Biochemist: Which surface of the target does this nanobody cover?

Structural biologist: A mostly helical patch, with adjoining loops, on a tRNA adenosine deaminase-associated protein from Micromonosporaceae. Every structure and outcome here comes from computation rather than measurement.

Biochemist: The target sequence is: MSYFAAAVVRDAGGWTAAEVNLRGVTDVDEVADRLRDVEPDADLSLLFVEADDAYLVILRLDEGEDLRVFGSDSAYAEESRLGALLVGDLKGSVTGFDDTEEPRPGTGTADDDSEQPAVDPEADPVGDADILADLGIPAQRLLRLCAHEGMLPADVTSEVCQVLGCADEVEELRGI

The starting nanobody is: EVQLVESGGGLVQAGGSLRLSCVASGIDISNDALAWYRQPPGNERDWVATIDGGDTYYADSVKGRFTVSRDNAKNTLYLQMNSLEPEDTATYYCWDYDNKIWGQGTLVTVSS

Modelled complex:
């Protein structure tokens, strides 16, 4: 299982991007420490972990604190040690709506715990779907990006970073 | 060529109102997710409001004062800004999430 991990961090001078090495981490708090170390004075830090063209994990710190985590698919936890470490403790009760954790009855299905319309049912997102809502990507949008057939993790990262204004910095990290 | 063109910016006194327009050409935006962002002088770009299907979303700083809407017949996104404050001074941009294009911006200046 291979991955690409890129941090984008904001401070008074603007955005900075850096590749983050996750080798040897033993828990998510250690990942948060490495993200914080990119720029300790950042007012916002995001880490995008893109695994195997299939999985995206987003970690967020606000002023180096208040770790929030979103995973595009809980299956990542079963396929890698890093996945288990990042999303293994997250529960599958992602709301995907507003800031309220609330069960949502299905629209128009009478037979079971109905499901969302039109998204790829193979995706099983976990964690905080509102992780980017205050940045202009509401939970429904993030979930749709991650579940859309043909969207790679890198495509989702690119779309997020375009609205943040740091897409060029992240693309430079991928290099040639 | 595909483009978004904002208009309606200008100088307005605090407490005033202004309506911004973003007209799309070369694409049909009636089914797109669309947003307004703003960049205050010397600062990073901030999210303002999003319209996606029948849903609207607002940054806390503008909630209750700003309203995003669209007119599909005119291929146009609107931002109604009421109760303007000096902190609302910025260049306002529209964004199309689906086509991944920005407008060129329209300047709003709110004087005290």
């Amino acid at each position: 299982m291979s991955y690409f991990a890129a941090a984008v961090v904001r401070d008074a001078g603007g955005w900075t991007a850096a590749e983050v090495n996750l080798r040897g981490v033993t828990d998510v708090d250690e990942v948060a420490d490495r993200l914080r170390d990119v720029e300790p004075d950042a007012d916002l830090s995001l880490l995008f972990v893109e695994a195997d063209d299939a999985y995206l994990v987003i970690l967020r710190l606000d002023e180096g604190e208040d770790l929030r985590v979103f995973g595009s698919d809980s299956a990542y936890a079963e396929e890698s040690r890093l996945g288990a470490l990042l999303v293994g403790d997250l529960k599958g009760s992602v709301t995907g709506f507003d800031d309220t954790e609330e069960p949502r009855p299905g629209t128009g299905t009478a037979d079971d715990d109905s499901e969302q319309p039109a998204v790829d049912p193979e995706a099983d997102p976990v964690g905080d779907a509102d992780i980017l809502a205050d940045l202009g990507i509401p939970a429904q949008r993030l979930l749709r990006l991650c579940a859309h057939e043909g969207m790679l993790p890198a495509d989702v990262t690119s779309e997020v970073c375009q609205v943040l204004g740091c897409a060029d910095e992240v693309e430079e990290l991928r290099g040639i | 060529e595909v483009q978004l063109v904002e208009s309606g910016g200008g100088l307005v006194q605090a407490g005033g109102s202004l309506r911004l327009s973003c007209v799309a050409s070369g694409i049909d935006i009636s089914n797109d997710a669309l947003a307004w962002y703003r960049q205050p002088p010397g600062n990073e770009r901030d999210w303002v409001a999003t319209i996606d299907g029948g849903d609207t979303y607002y940054a806390d700083s503008v909630k209750g004062r700003f309203t995003v809407s669209r007119d599909n017949a005119k291929n146009t996104l609107y931002l109604q800004m009421n109760s303007l404050e000096p902190e609302d001074t910025a260049t306002y941009y529209c964004w199309d999430y689906d086509n991944k294009i920005w407008g060129q911006g329209t300047l709003v200046t709110v004087s005290s």

Numbering runs sequentially along each chain, without an antibody scheme. Each round alters the parent sequence, meaning the best design so far. In the binder's CDR1, A33 grazes target R141. Would A33→Q tighten or loosen the grip?

Structural biologist: Loosen it greatly, by prediction. The variant has no reliable placement on the target, so I can only infer that glutamine needs more room than this spot offers.

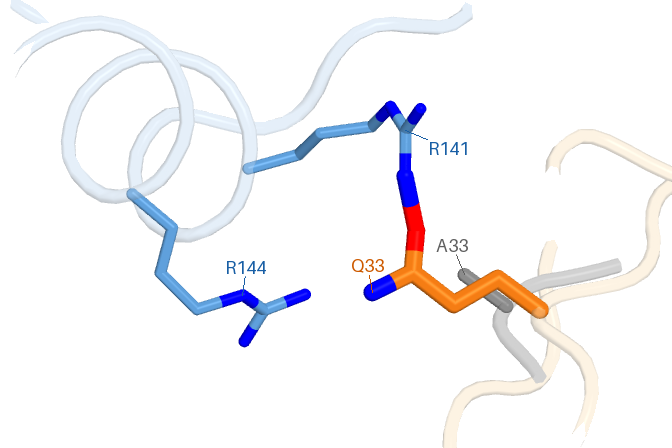
A33→Q near target R141 and R144, with the old side chain gray, the new one orange and target residues blue. The close-ups each come from a single predicted structure, whose polar contacts are dashed; the text goes by what most predictions agree on, which may be fewer bonds.

Biochemist: In CDR2, Y57 rests against target P138 and hydrogen-bonds to Q140. Could Y57→R boost affinity?

Structural biologist: No, it is predicted to reduce binding. Arginine keeps the P138 contact but loses the hydrogen bond, and its flexible chain probably covers proline less well than a flat ring does.

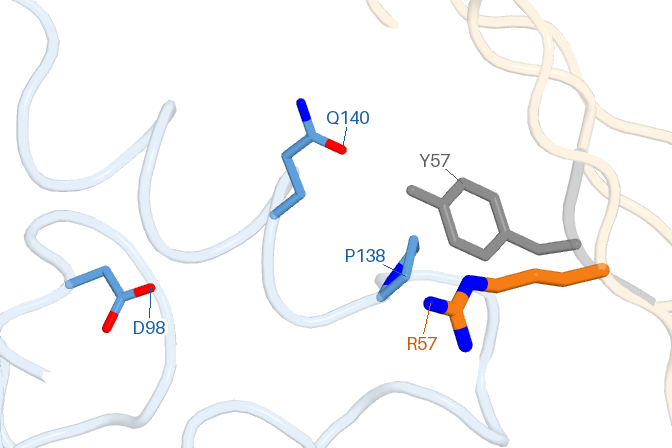
Y57→R with the target's D98, P138 and Q140.

Biochemist: Take that same tyrosine, against target P138 and Q140, and sort Y57→I: stronger binder, weaker binder or no change.

Structural biologist: A weaker binder, as modelled, with an uncertain binding position. Isoleucine has neither ring nor hydroxyl, suggesting that hydrophobicity alone is insufficient here.

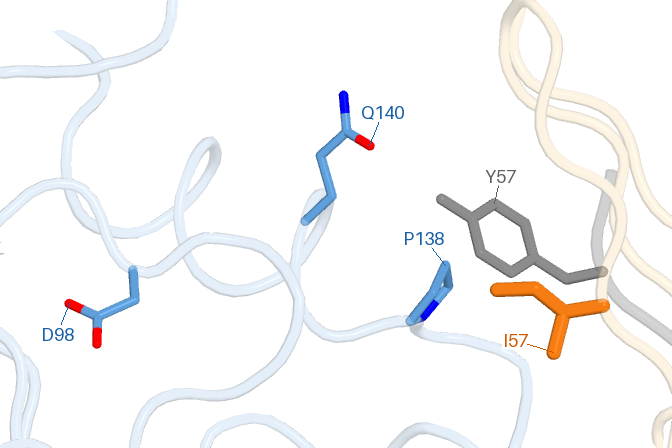
Y57→I with the target's D98, P138 and Q140.

Biochemist: W95 in CDR3 lies against target Q162 and V163. Would W95→N help or hurt the interaction?

Structural biologist: Hurt it badly, the predictions say. No convincing arrangement emerges, plausibly because small, polar asparagine cannot replace the broad surface that tryptophan lays on this helix.

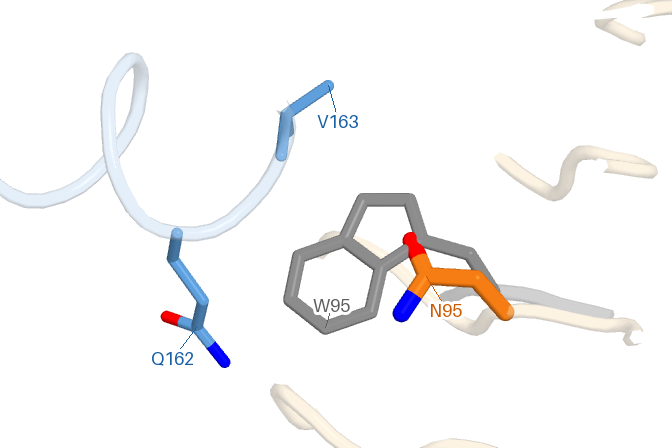
W95→N beside target Q162 and V163.

Biochemist: D55 in CDR2 only brushes target Q140. Would D55→S tighten or loosen the grip?

Structural biologist: Neither, likely: predicted binding is about the same. Serine meets Q140 just as lightly, so the charge seems to matter little. The parent sequence keeps aspartate.

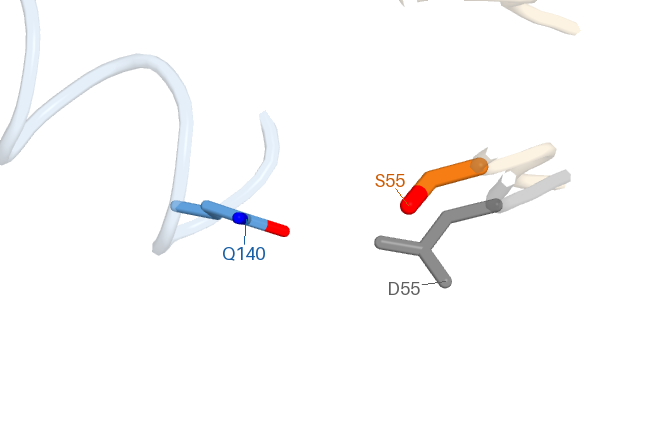
D55→S beside target Q140.

Biochemist: D28 in CDR1 has no lasting contact with the target. Could D28→T boost binding?

Structural biologist: No, binding is expected to stay level. Threonine makes no consistent contact either, which probably explains the indifference, and the substitution is not kept.

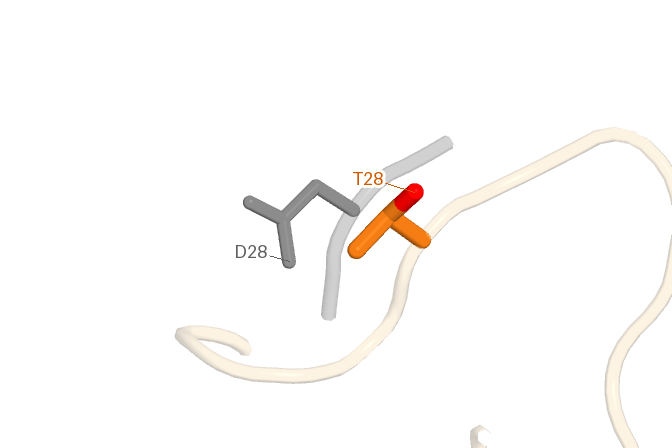
D28→T, with no target residue close enough to draw.

Biochemist: Y97 in CDR3 hydrogen-bonds to the backbone of target G136 and leans on R141 and V163. Is Y97→H stronger, weaker or unchanged?

Structural biologist: Weaker, by prediction. Histidine retains the R141 contact but loses those with G136 and V163. Its smaller, more polar ring may fill this partly nonpolar site less well.

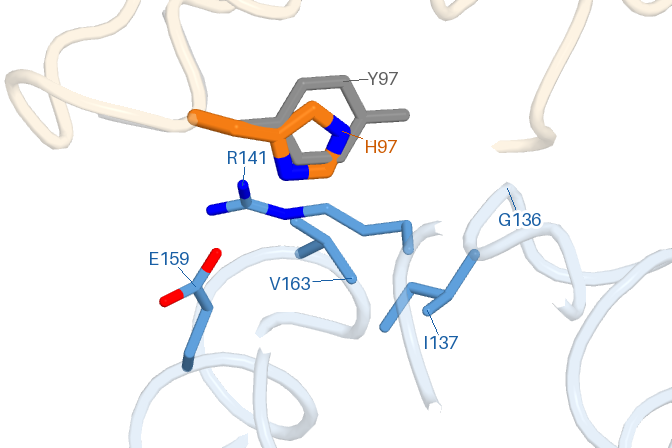
Y97→H among target G136, I137, R141, E159 and V163.

Biochemist: D52 in CDR2 forms a salt bridge with target R144. Would D52→F help or hurt?

Structural biologist: Hurt, with a large predicted loss. The variant cannot be placed with confidence. Phenylalanine removes the charge and adds a rigid ring, which may be too bulky here, though this round cannot separate those effects.

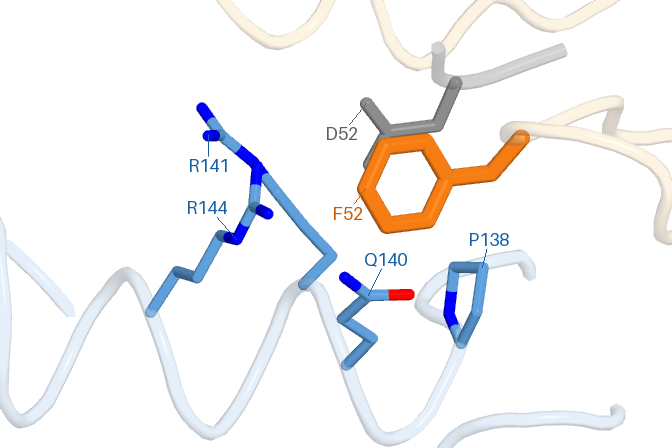
D52→F among target P138, Q140, R141 and R144.

Biochemist: K100 in CDR3 skims target E159 and Q162. Would K100→Y tighten or loosen the grip?

Structural biologist: Loosen it, as computed. Tyrosine settles against E159, and binder Y97 gains a backbone hydrogen bond to target R141, so the contacts do not explain the decline. Losing a positive charge near acidic E159 might contribute.

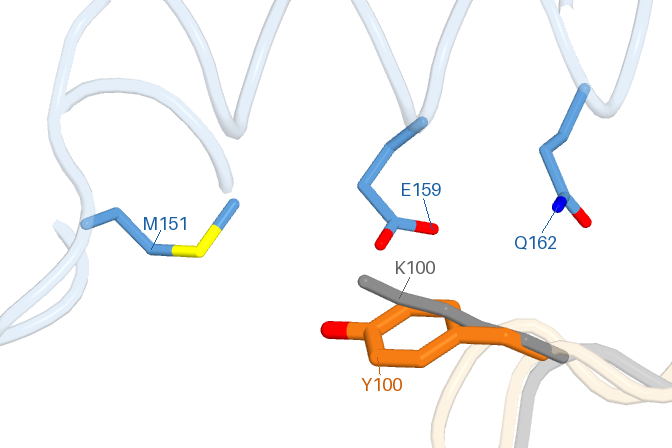
K100→Y near target M151, E159 and Q162.

Biochemist: The parent sequence is still the original, with D52 paired to target R144. Could D52→I boost affinity?

Structural biologist: Yes, it is predicted to boost binding, and I52 enters the parent sequence. The salt bridge gives way to glancing contacts with target P138, Q140, R141 and R144. A compact hydrophobic side chain may suit the proline and the carbon stems of its polar neighbours, although such light contacts leave that uncertain.

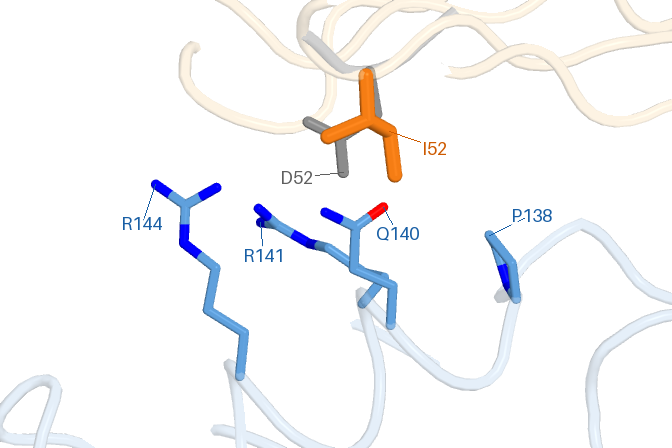
D52→I among target P138, Q140, R141 and R144.

Biochemist: The binder's D98, in CDR3, forms a salt bridge with target R141. Where does D98→G fall: stronger, weaker or no change?

Structural biologist: Far weaker than the new parent sequence, by prediction, with no dependable bound structure. Glycine removes the partner for R141 and may also make the loop too flexible.

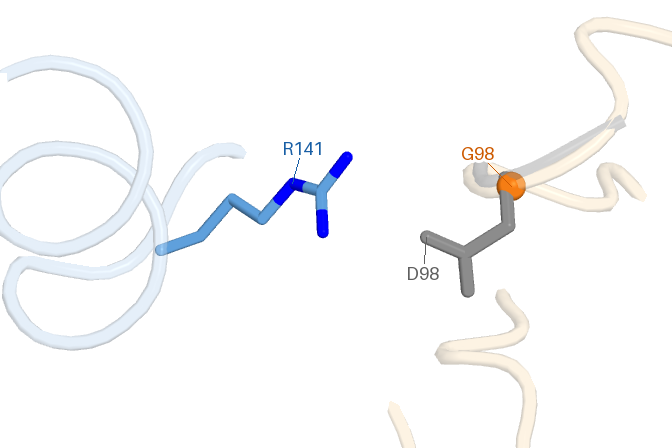
D98→G near target R141, with the variant laid onto the parent's pose.

Biochemist: In this parent sequence, Y97 hydrogen-bonds to the backbone of target G136. Would Y97→W help or hurt?

Structural biologist: Hurt severely, in the model. Tryptophan loses that bond but presses against target I137, R141, L145, E159 and V163, while binder K100 gains contact with E159. The wider contact does not explain the loss; perhaps the double ring fits only with strain.

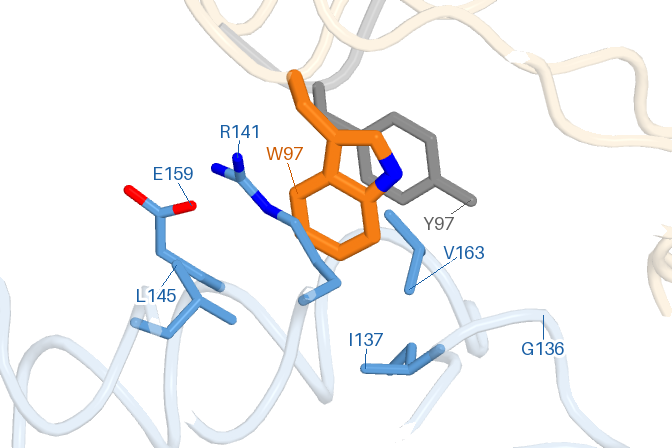
Y97→W among target G136, I137, R141, L145, E159 and V163.

Biochemist: Starting again from that tyrosine and its bond to target G136, would Y97→E tighten or loosen the grip?

Structural biologist: Loosen it sharply, according to the predictions, which give no trustworthy geometry. Glutamate probably suffers from putting a negative charge, in place of a ring, near the target's nonpolar V163 and acidic E159.

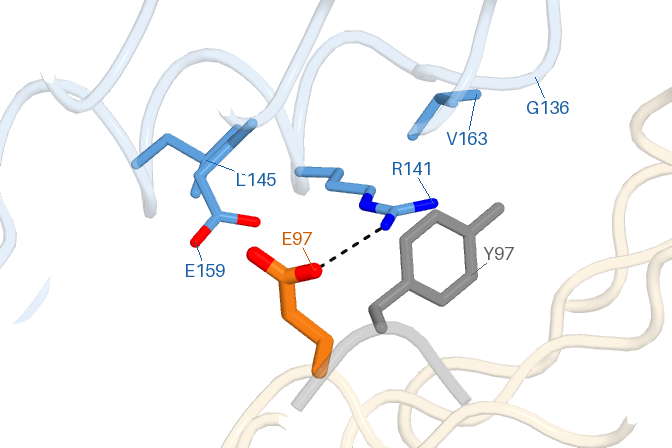
Y97→E among target G136, R141, L145, E159 and V163.

Biochemist: Binder I52 lightly meets target P138, Q140, R141 and R144. Could I52→Y boost binding?

Structural biologist: No, predicted binding falls steeply. Tyrosine does lie against Q140, R141 and R144, but together with the phenylalanine result, this suggests that an aromatic ring is a poor shape for the space.

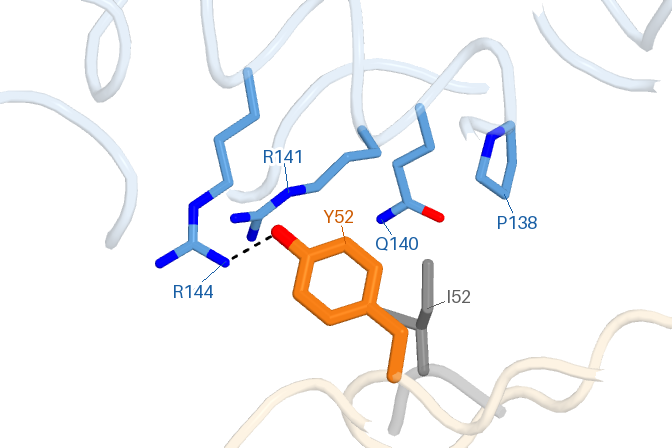
I52→Y among target P138, Q140, R141 and R144.

Biochemist: For the same isoleucine, brushing target P138 and its neighbours, sort I52→N: stronger, weaker or no change.

Structural biologist: Much weaker, as computed, and its placement is unresolved. Asparagine is similar in size, but offers neither isoleucine's hydrophobic surface nor aspartate's charge, which may leave it little to hold on with.

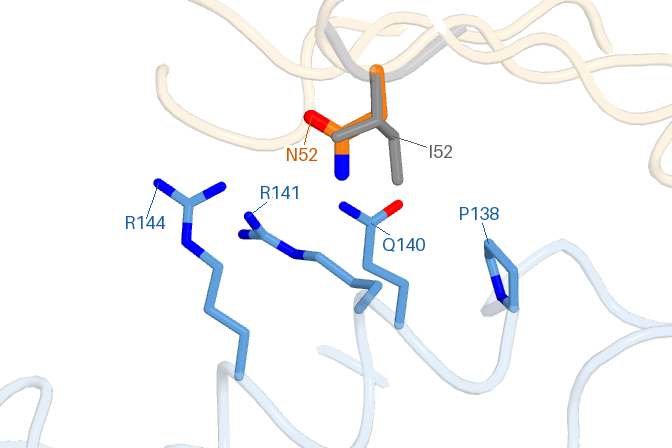
I52→N laid onto the parent's pose, near target P138, Q140, R141 and R144.

Biochemist: Binder Y97 still has its hydrogen bond to the backbone of target G136. Would Y97→F help or hurt?

Structural biologist: Help, by prediction, and F97 is carried forward. The bond disappears, and the ring nestles against target I137, R141, E159 and V163. Binder A33 now rests on R141, and binder T50 hydrogen-bonds to the G136 backbone. Dropping the hydroxyl may let a ring of the same size seat better while T50 satisfies that backbone.

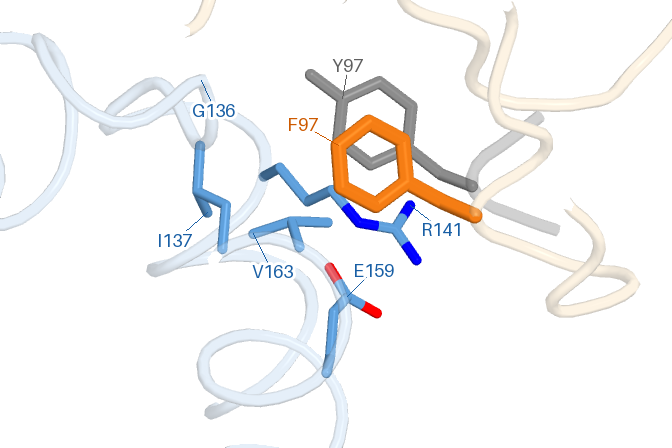
Y97→F among target G136, I137, R141, E159 and V163.

Biochemist: Which design is best overall?

Structural biologist: The one combining D52→I and Y97→F. It is predicted to bind far better than the start, with a confidently modelled interface.

Its sequence is: EVQLVESGGGLVQAGGSLRLSCVASGIDISNDALAWYRQPPGNERDWVATIIGGDTYYADSVKGRFTVSRDNAKNTLYLQMNSLEPEDTATYYCWDFDNKIWGQGTLVTVSS

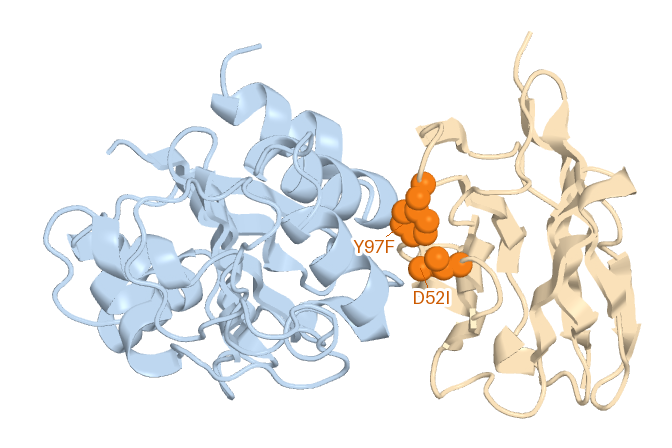
The whole final complex, target pale blue and binder pale orange, with the changed side chains I52 and F97 as orange spheres.

Biochemist: So what does this target want from a binder?

Structural biologist: The predictions favor closely fitting nonpolar side chains supported by particular polar contacts. Binder position 52 does best with isoleucine, which ends up against target P138 and R141, and position 97 with phenylalanine, against I137 and V163. They also favor keeping the binder's broad W95 on target Q162 and V163, its aromatic, hydrogen-bonding Y57 at P138 and Q140, and its small A33 and acidic D98 beside R141. Lysine is preferred to tyrosine at binder position 100.

The framework contributes too: Y37 and W47 meet the target around L135, Y37 and W102 cover V163, and E44 reaches G14 and W15, though no round tests them. The substitutions at binder positions 28 and 55 make little predicted difference, but D55 hydrogen-bonds to target Q140 in the final design, so its tolerance may not carry over.

The predictions argue against aromatic rings or asparagine at binder position 52, against histidine, glutamate or an oversized ring at 97, and against glutamine at 33. They likewise discourage stripping away the rings at 57 and 95 or the acid at 98. On this surface, suitable size and chemistry appear to matter more than simply touching more of the target.